The target was a MerR family transcriptional regulator from Bacillus, possibly just one domain of it: MPYTLKEVMEQCQMTEDAVRYYEKIGLLPTVKRKANGHRVFSEDDKKRLLFIRCLKKTGMSLEEMKPFLSLQEQTDRLDDYSARAAKKLPRRN

The starting binder was this antibody Fv: VH: QVQLQQPGAELVKPGASVKLSCKASGYTSTLVPFHWVKQRPGHGLEWIGEIFLYKGTTNYNEKIQKKATLTADKSSSTAFMQLSSLTSEDSAVYYCARHELEYSNIVWGAGTTVTVSS VL: DILLTQSPAILSVSPGERVSFSCRASQSISYMLHWYQQRTNGSPRLLIKYASTLESGIPSRFSGSGSGTDFTLSINSVESEDIANYYCQQDSSNPLTFGSGTKLEIK

A model of the two together, with the target as the first chain:
């Protein structure tokens, strides 16, 4: 389900400047745009913004977050939680 | 799937300290915090704080000043909460909780019933 | 601290009825509101996250709505297994806080 910038700002409790900055520094992959130039955020983009919000609560710097966001992305691609649970595949940091 | 193991009960005397444990088994991530929640009989739920295993970072509910100290043992995936200078107001069930993975299902332990009795 | 006010304290309904639980925040918490169920002698169970997203494994009769300061949890057809206390919880800012709860009784 696609989201507008305003929707992700509201749903993730973030400013526009923060979202733009995360895209600039690579914490959030470059977000797709409509023909009119407006950003379109995916469910995965929203999950990532919520994860960034969580990590900020730890006191991590944005630089410290980068390796974990790469791990989260790999986890999301390799990880089907329902399939892993049904197949008993372990998952570790 | 993650399971959280907590001891069922602790009986302690006023003024003493107790150290509660919460051991995660199954798949775990050090990026997901352990939360601690207090529930007194007949009362609602009160967040005590959280600890992240990765760096041991803690965040506390400042209203519950200096009562709880959160620590963790990363190698055993175990979180600990020490409650100090116990009074009857500390008699409660203490839950630990965490997500299985980032933004996944949340898992709660069965809780530890702490009874402070002279 | 963000205060969450739940009303009413007790809801008493017949099986199959629709019920709604109210949670009001003392300041805007955007969508950072979650709903929990706690049966007698049980641990809390997450039902709804981020105001309206159903947690995996939760029956579709549960739904959530709202944003900002006013939030609603609904059960569209109450079943006997739904007898429990229901709590809202926010994580907009620390400390995390819970509402005082609403008890659901079935008659």
């Amino acid at each position: 389900m696609p989201y507008t910038l305003k929707e992700v700002m509201e749903q993730c409790q973030m400013t526009e400047d923060a979202v733009r900055y995360y895209e600039k520094i690579g914490l959030l992959p470059t977000v797709k745009r409509k023909a009119n130039g407006h950003r379109v955020f995916s469910e995965d983009d929203k999950k990532r913004l919520l994860f960034i919000r969580c990590l900020k609560k730890t006191g991590m710097s944005l630089e410290e977050m980068k390796p974990f966001l790469s791990l989260q992305e790999q986890t999301d691609r390799l990880d089907d939680y329902s399939a892993r649970a049904a197949k008993k595949l372990p998952r570790r940091n | 799937q993650v399971q959280l193991q907590q001891p069922g009960a602790e009986l302690v005397k006023p003024g003493a300290s107790v150290k509660l444990s919460c051991k995660a088994s199954g798949y775990t991530s050090t990026l997901v915090p352990f939360h601690w929640v207090k529930q007194r009989p007949g009362h609602g739920l009160e967040w005590i704080g959280e600890i992240f295993l990765y760096k041991g970072t803690t965040n506390y509910n400042e209203k519950i000043q200096k009562k709880a100290t959160l620590t963790a043992d990363k190698s055993s995936s175990t979180a600990f909460m020490q409650l100090s200078s116990l009074t009857s107001e500390d008699s409660a069930v203490y839950y630990c909780a965490r997500h299985e993975l980032e933004y996944s299902n949340i898992v709660w332990g069965a809780g530890t019933t702490v009874t402070v009795s002279s | 601290d963000i205060l969450l006010t739940q009303s009413p304290a007790i809801l008493s309904v017949s099986p199959g009825e629709r019920v709604s639980f109210s949670c009001r925040a003392s300041q805007s918490i955007s969508y950072m509101l979650h709903w929990y169920q706690q049966r007698t002698n049980g641990s809390p169970r997450l039902l709804i996250k981020y105001a309206s997203t159903l947690e995996s494994g939760i029956p579709s009769r549960f739904s959530g709505s709202g944003s900002g300061t006013d939030f609603t949890l609904s059960i569209n057809s109450v079943e006997s297994e739904d007898i429990a206390n229901y709590y809202c919880q926010q994580d907009s800012s620390n400390p995390l806080t819970f509402g005082s709860g609403t008890k659901l009784e079935i008659k």

The site was mostly helical. VH covered a largely nonpolar patch formed by target Thr58, Met60 and Phe68, with a salt bridge to Glu64. VL lay against the more polar stretch from Glu10 to Gln13, plus Leu50 and Arg53. Binder residues are labelled VH or VL here, and unlabelled residues belong to the target. Numbering is sequential along each chain, not an antibody scheme. All structures and all gains or losses in binding were computed, and none was checked by experiment.

The first step was VL Y50I + VL S92R. VL Tyr50 had rested on Leu50, and VL Ser92 had hydrogen bonded to Gln13. The variant was predicted to bind worse than the parent sequence, meaning the best design so far. It could not be placed reliably on the target, so losing the aromatic ring and crowding Gln13 were only possible explanations.

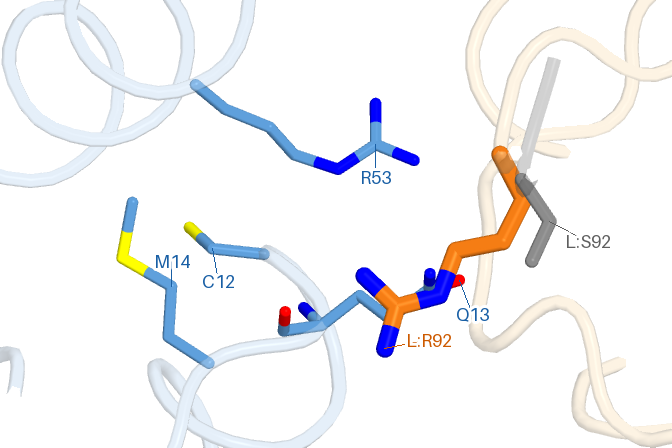
VL S92R overlaid on the parent pose near Gln13 and Arg53, with the old side chain gray, the new one orange and target residues blue. Only one of the repeated predictions is pictured each time, with dashes for its possible hydrogen bonds; the text follows the consensus of the predictions, so the two can differ.

VH Y54L + VL S92H replaced a ring lying on Met60 and Phe68, along with that same serine at Gln13. This pair came out far behind in the prediction, with no dependable pose. Leucine might have covered less of the nonpolar patch, and histidine might have fitted poorly in the serine's place.

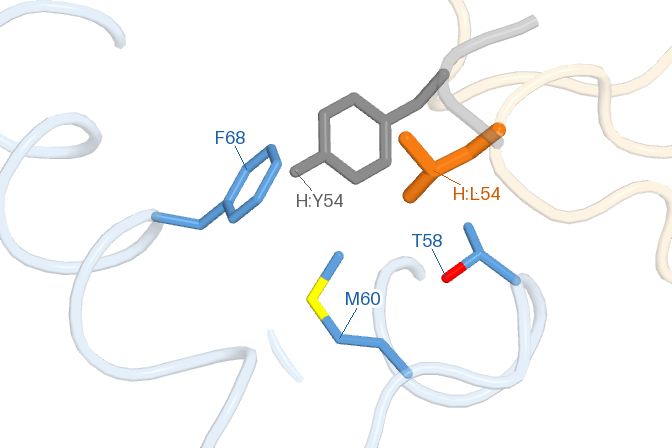
VH Y54L beside Thr58, Met60 and Phe68.

Next came VH Y27F + VH K55I. The tyrosine had grazed Arg84, while the lysine had made the salt bridge to Glu64. The swaps were predicted to be tolerated, without a gain, so the parent sequence stayed. In a shifted pose, VH Ile55 met Thr58 and Leu89, VH Pro33 and VH Phe52 reached Cys54, and VH Glu50 formed a salt bridge with Lys57. Meanwhile VH Tyr54 left Met60 and Phe68. The new contacts plausibly offset the lost ones.

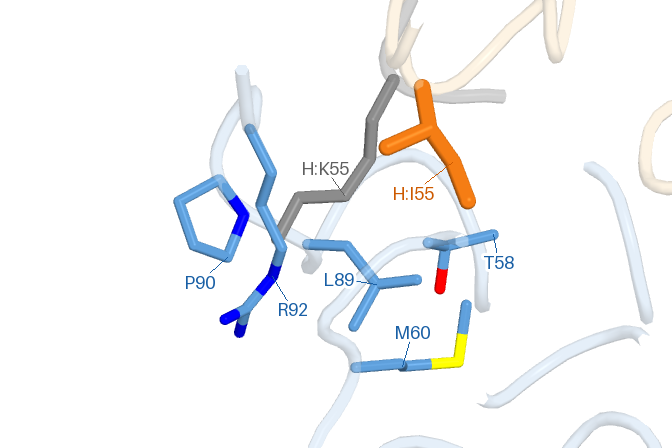
VH K55I near Thr58, Met60 and Leu89, with the old binder overlaid on the new pose.

In VH S29T + VH N59V, the serine had lacked a steady partner and the asparagine had only brushed Lys57. The result was level by the score and was not kept. The pose moved and VH Val59 settled against Thr58, apparently too small an addition to matter.

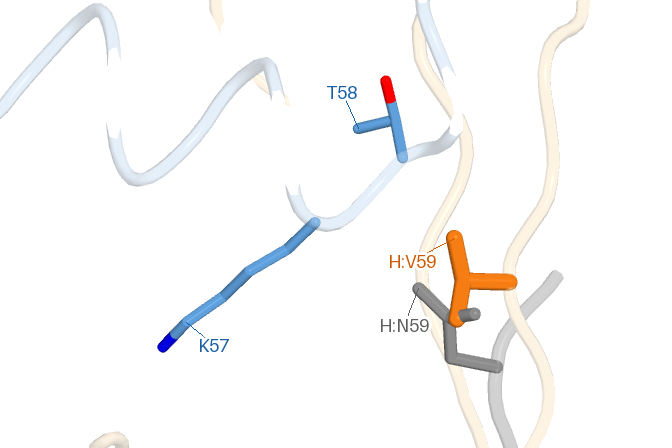
VH N59V beside Lys57 and Thr58.

VH Y27R + VH L101I changed residues that had lightly touched Arg84 and Asp79, respectively. Predicted binding was about the same, and the parent sequence remained. With the pose shifted, VH Arg27 made a salt bridge to Asp79, and VH Ile101 skimmed Gln72, Leu78 and Asp79. Pairing charges means stripping water from them, which may have cancelled the benefit.

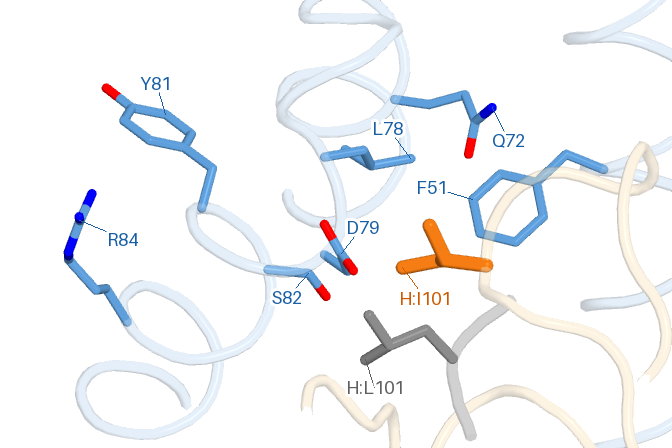
VH L101I with nearby target residues including Gln72, Leu78 and Asp79.

The following step, VH Y54W + VL Y50E, altered the tyrosine on Met60 and Phe68 and the one on Leu50. It was expected to be a much weaker binder, and no trustworthy pose emerged. A carboxylate would be a poor partner for Leu50, and tryptophan might have been too bulky, but the effects could not be separated.

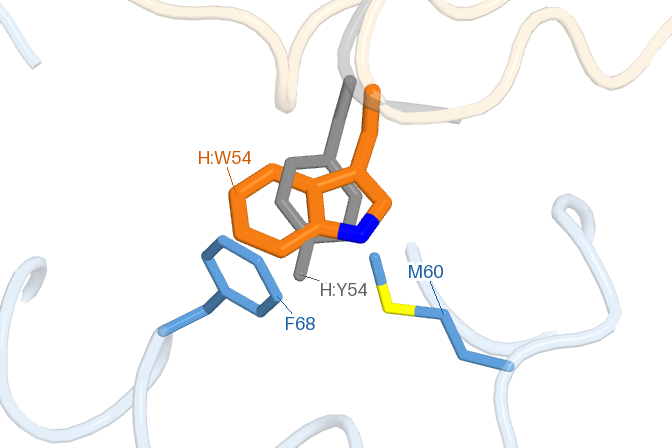
VH Y54W overlaid on the parent pose beside Met60 and Phe68.

VH L31Y + VL S92N exchanged a leucine that sat against Phe68 and the serine bonded to Gln13. The combination was predicted to be severely damaging, and its placement was uncertain. Tyrosine may have overfilled the space beside Phe68, while asparagine would have put its hydrogen bonding groups farther out than serine did.

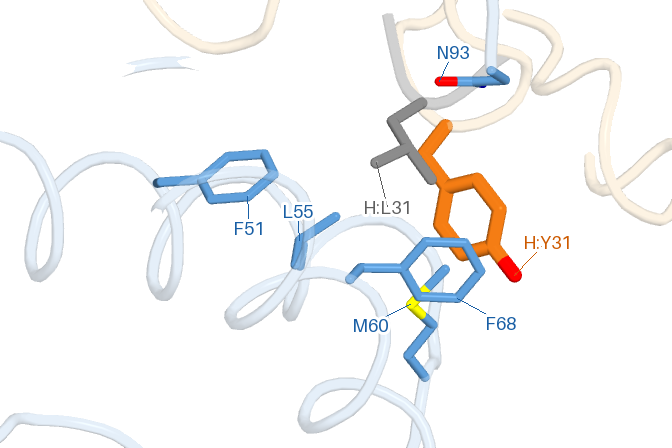
VH L31Y overlaid on the parent pose near Phe51, Leu55, Met60 and Phe68.

VH L101Y + VL S92Y put tyrosines where the leucine had grazed Asp79 and the serine had engaged Gln13. The variant was inferior by the score. Extra bulk at either position was a possible cause, though there was no reliable pose to show it.

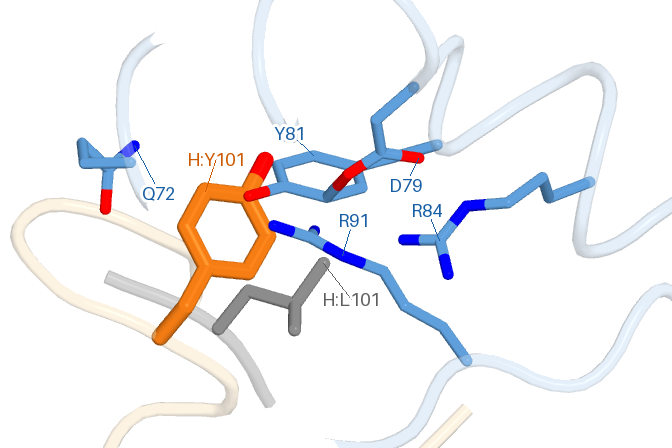
VH L101Y overlaid on the parent pose near Gln72, Asp79 and Tyr81.

VH Y103S + VL Y31R removed a VH tyrosine with no consistent contact and a VL tyrosine lying across Glu10 and Gln11. This design was predicted to bind far worse and had no well-defined pose. Arginine near Glu10 might look attractive, but a flexible charged chain may have been a poor substitute for a flat packing surface.

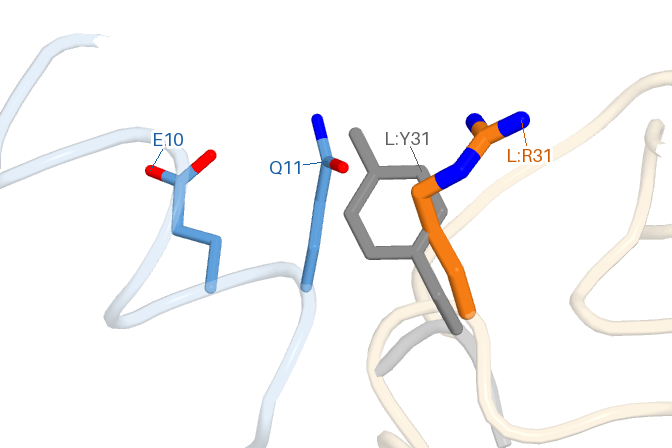
VL Y31R overlaid on the parent pose beside Glu10 and Gln11.

VH H99Q + VH E102G lay entirely within CDR-H3. The histidine had no steady target contact, and the glutamate had just reached Phe51. The pair came out ahead in the prediction and became the parent sequence. VH Gln99 still had no regular partner, and VH Gly102 only brushed Cys54, so direct contacts did not explain the gain. Removing a charge near nonpolar residues, or letting the loop bend differently, might have helped.

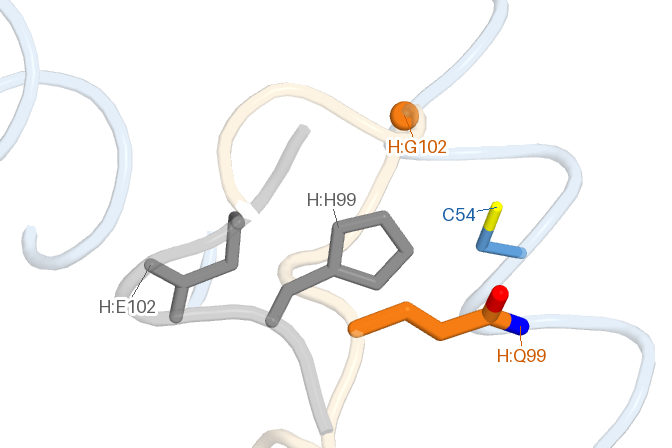
VH H99Q + VH E102G with Cys54, the old binder overlaid on the new pose.

On that background came VH Y54H + VL Y31F. VH Tyr54 now touched Phe68 only lightly, while VL Tyr31 still covered Glu10 and Gln11. A much weaker binder was expected, and the model gave no convincing placement. The VL tyrosine's hydroxyl may have mattered, or the smaller, more polar histidine may have suited the Phe68 patch poorly.

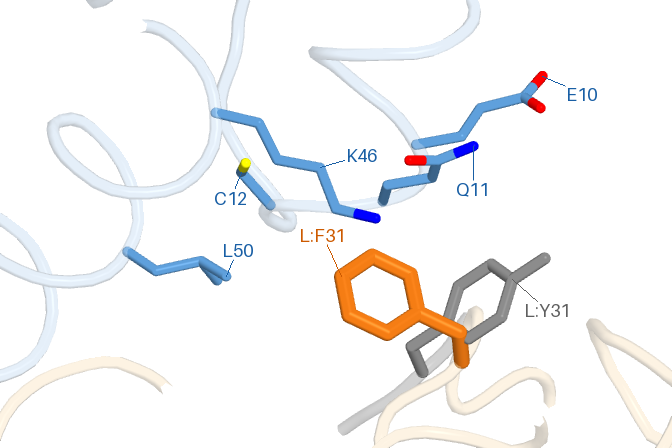
VL Y31F near Glu10, Gln11, Cys12, Lys46 and Leu50.

VH Q99R + VL Y31S replaced the glutamine, which had no steady contact, and that same ring on Glu10 and Gln11. The swaps were predicted to be damaging. VH Arg99 found no lasting partner, and VL Ser31 barely reached the residues the ring had covered. Lost packing was a likely contributor, consistent with the other replacements of VL Tyr31, although none was tested alone.

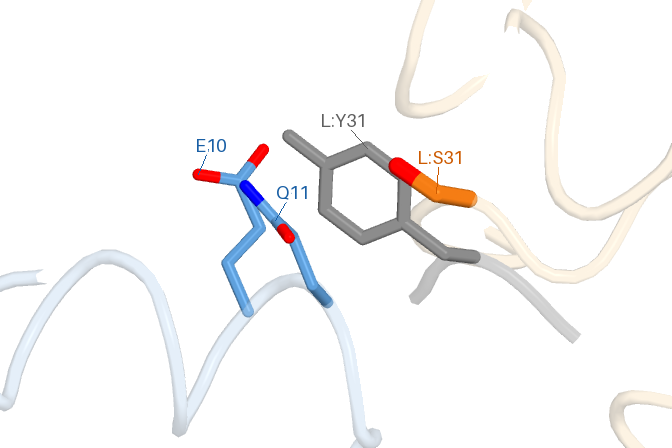
VL Y31S beside Glu10 and Gln11.

The step VH Q99E + VH G102E placed glutamates at the noncontacting glutamine and at the glycine that skimmed Cys54. It was far inferior by the score, with no reliable pose. Since it restored one acid and added another, it suggested that this part of CDR-H3 accommodated negative charge poorly, or benefited from glycine's flexibility.

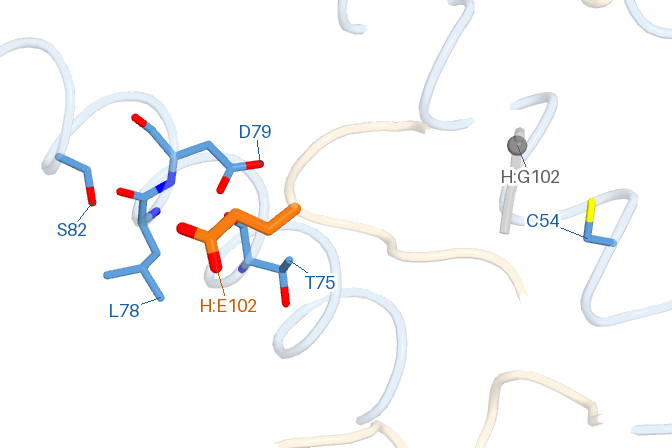
VH G102E overlaid on the parent pose near Cys54, Leu78 and Asp79.

VH Y27T + VH F52Y changed a tyrosine that by now had no steady contact and a phenylalanine resting on Thr58. The variant was predicted to bind worse. The pose shifted, with VH Tyr52 against both Lys57 and Thr58 and VH Thr27 unengaged. Those contacts offered no clear reason for the loss.

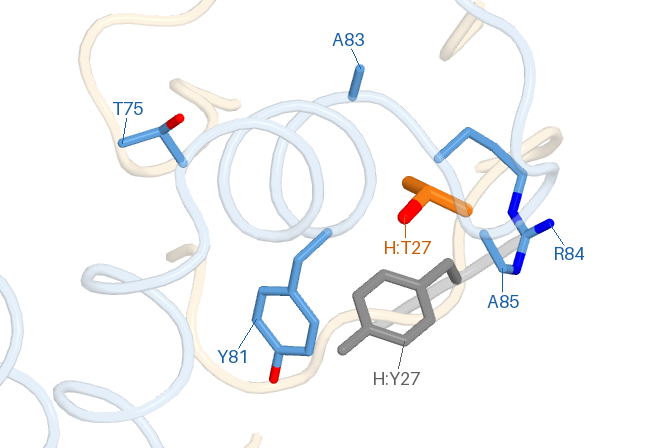
VH Y27T with target residues including Tyr81, Ala83 and Arg84.

VH F52T + VL S92R swapped the ring on Thr58 and the serine hydrogen bonded to Gln13. It came out behind in the prediction. Yet VH Thr52 still met Thr58, and VL Arg92 both bonded to and lay against Gln13. VH Leu31 also gained Met60, and VH Tyr54 gained Leu89. The contacts did not account for the result, though threonine's smaller surface or the cost of ordering arginine might have.

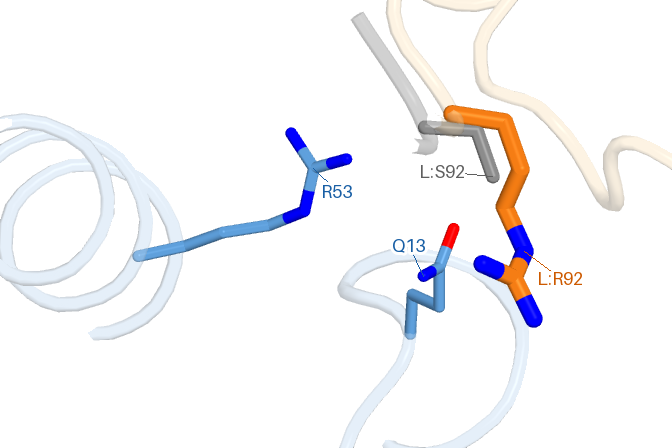
VL S92R beside Gln13 and Arg53.

VH P33I + VH Y103S replaced two residues that had no steady target contact in the parent sequence. The pair was predicted to bind far better and was kept. In a shifted pose, VH Ile33 packed against Thr58, VH Ser103 grazed Asp79 and VH Phe52 gained Met60, while VL Ser30 lost its hydrogen bond to the Glu10 backbone. Fuller packing around Thr58 and Met60 was a plausible reason, but neither swap could be credited alone. The result also cast suspicion on VL Y31R in its earlier pairing with VH Y103S, although the backgrounds differed.

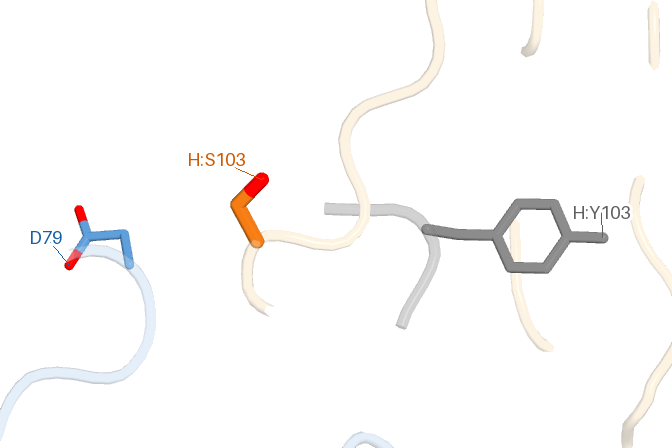
VH Y103S beside Asp79, with the old binder overlaid on the new pose.

That design was the best overall. It carried VH P33I + VH H99Q + VH E102G + VH Y103S, had a confidently modelled interface, and was expected to be a much stronger binder than the start: VH: QVQLQQPGAELVKPGASVKLSCKASGYTSTLVIFHWVKQRPGHGLEWIGEIFLYKGTTNYNEKIQKKATLTADKSSSTAFMQLSSLTSEDSAVYYCARQELGSSNIVWGAGTTVTVSS VL: DILLTQSPAILSVSPGERVSFSCRASQSISYMLHWYQQRTNGSPRLLIKYASTLESGIPSRFSGSGSGTDFTLSINSVESEDIANYYCQQDSSNPLTFGSGTKLEIK

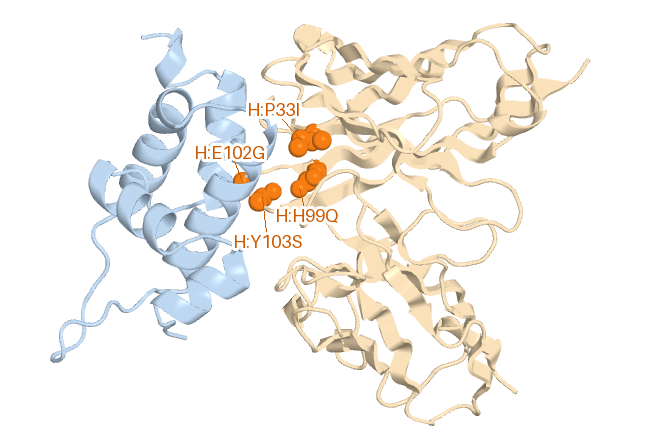
The whole final complex, with the target pale blue, the binder pale orange and side chains that differ from the start as orange spheres.

For this target, the predictions favored nonpolar and aromatic coverage by VH. In the best design, VH Ile33 and VH Phe52 sat on Thr58, VH Phe52 and VH Tyr54 on Met60, and VH Tyr54 and VH Leu31 on Phe68. VH Leu31 and VH Leu101 covered Phe51, with the latter also on Cys54. Around that patch, VH Tyr27 met Ala83, VH Ser29 bonded to the Ser82 backbone, and VH Lys55 paired with Glu64, a bridge that one variant gave up without a net loss.

On VL, they favored tyrosines at 31 and 50, the first on Glu10 and Gln11 and the second on Leu50, and a small hydrogen bonding serine at 92 for Gln13. VL Met32 lay against Cys12, Gln13 and Arg53, and VL Asp91 made backbone hydrogen bonds with Arg53 and Lys57, but neither was varied.

In CDR-H3, they favored neutral glutamine at VH 99 and small residues at VH 102 and 103. They disfavored charged swaps at VH 99 and 102, and every variant that replaced VH Leu31, VH Phe52, VH Tyr54, VL Tyr31, VL Tyr50 or VL Ser92. Because swaps always came in pairs, those cautions applied most firmly to the combinations tried.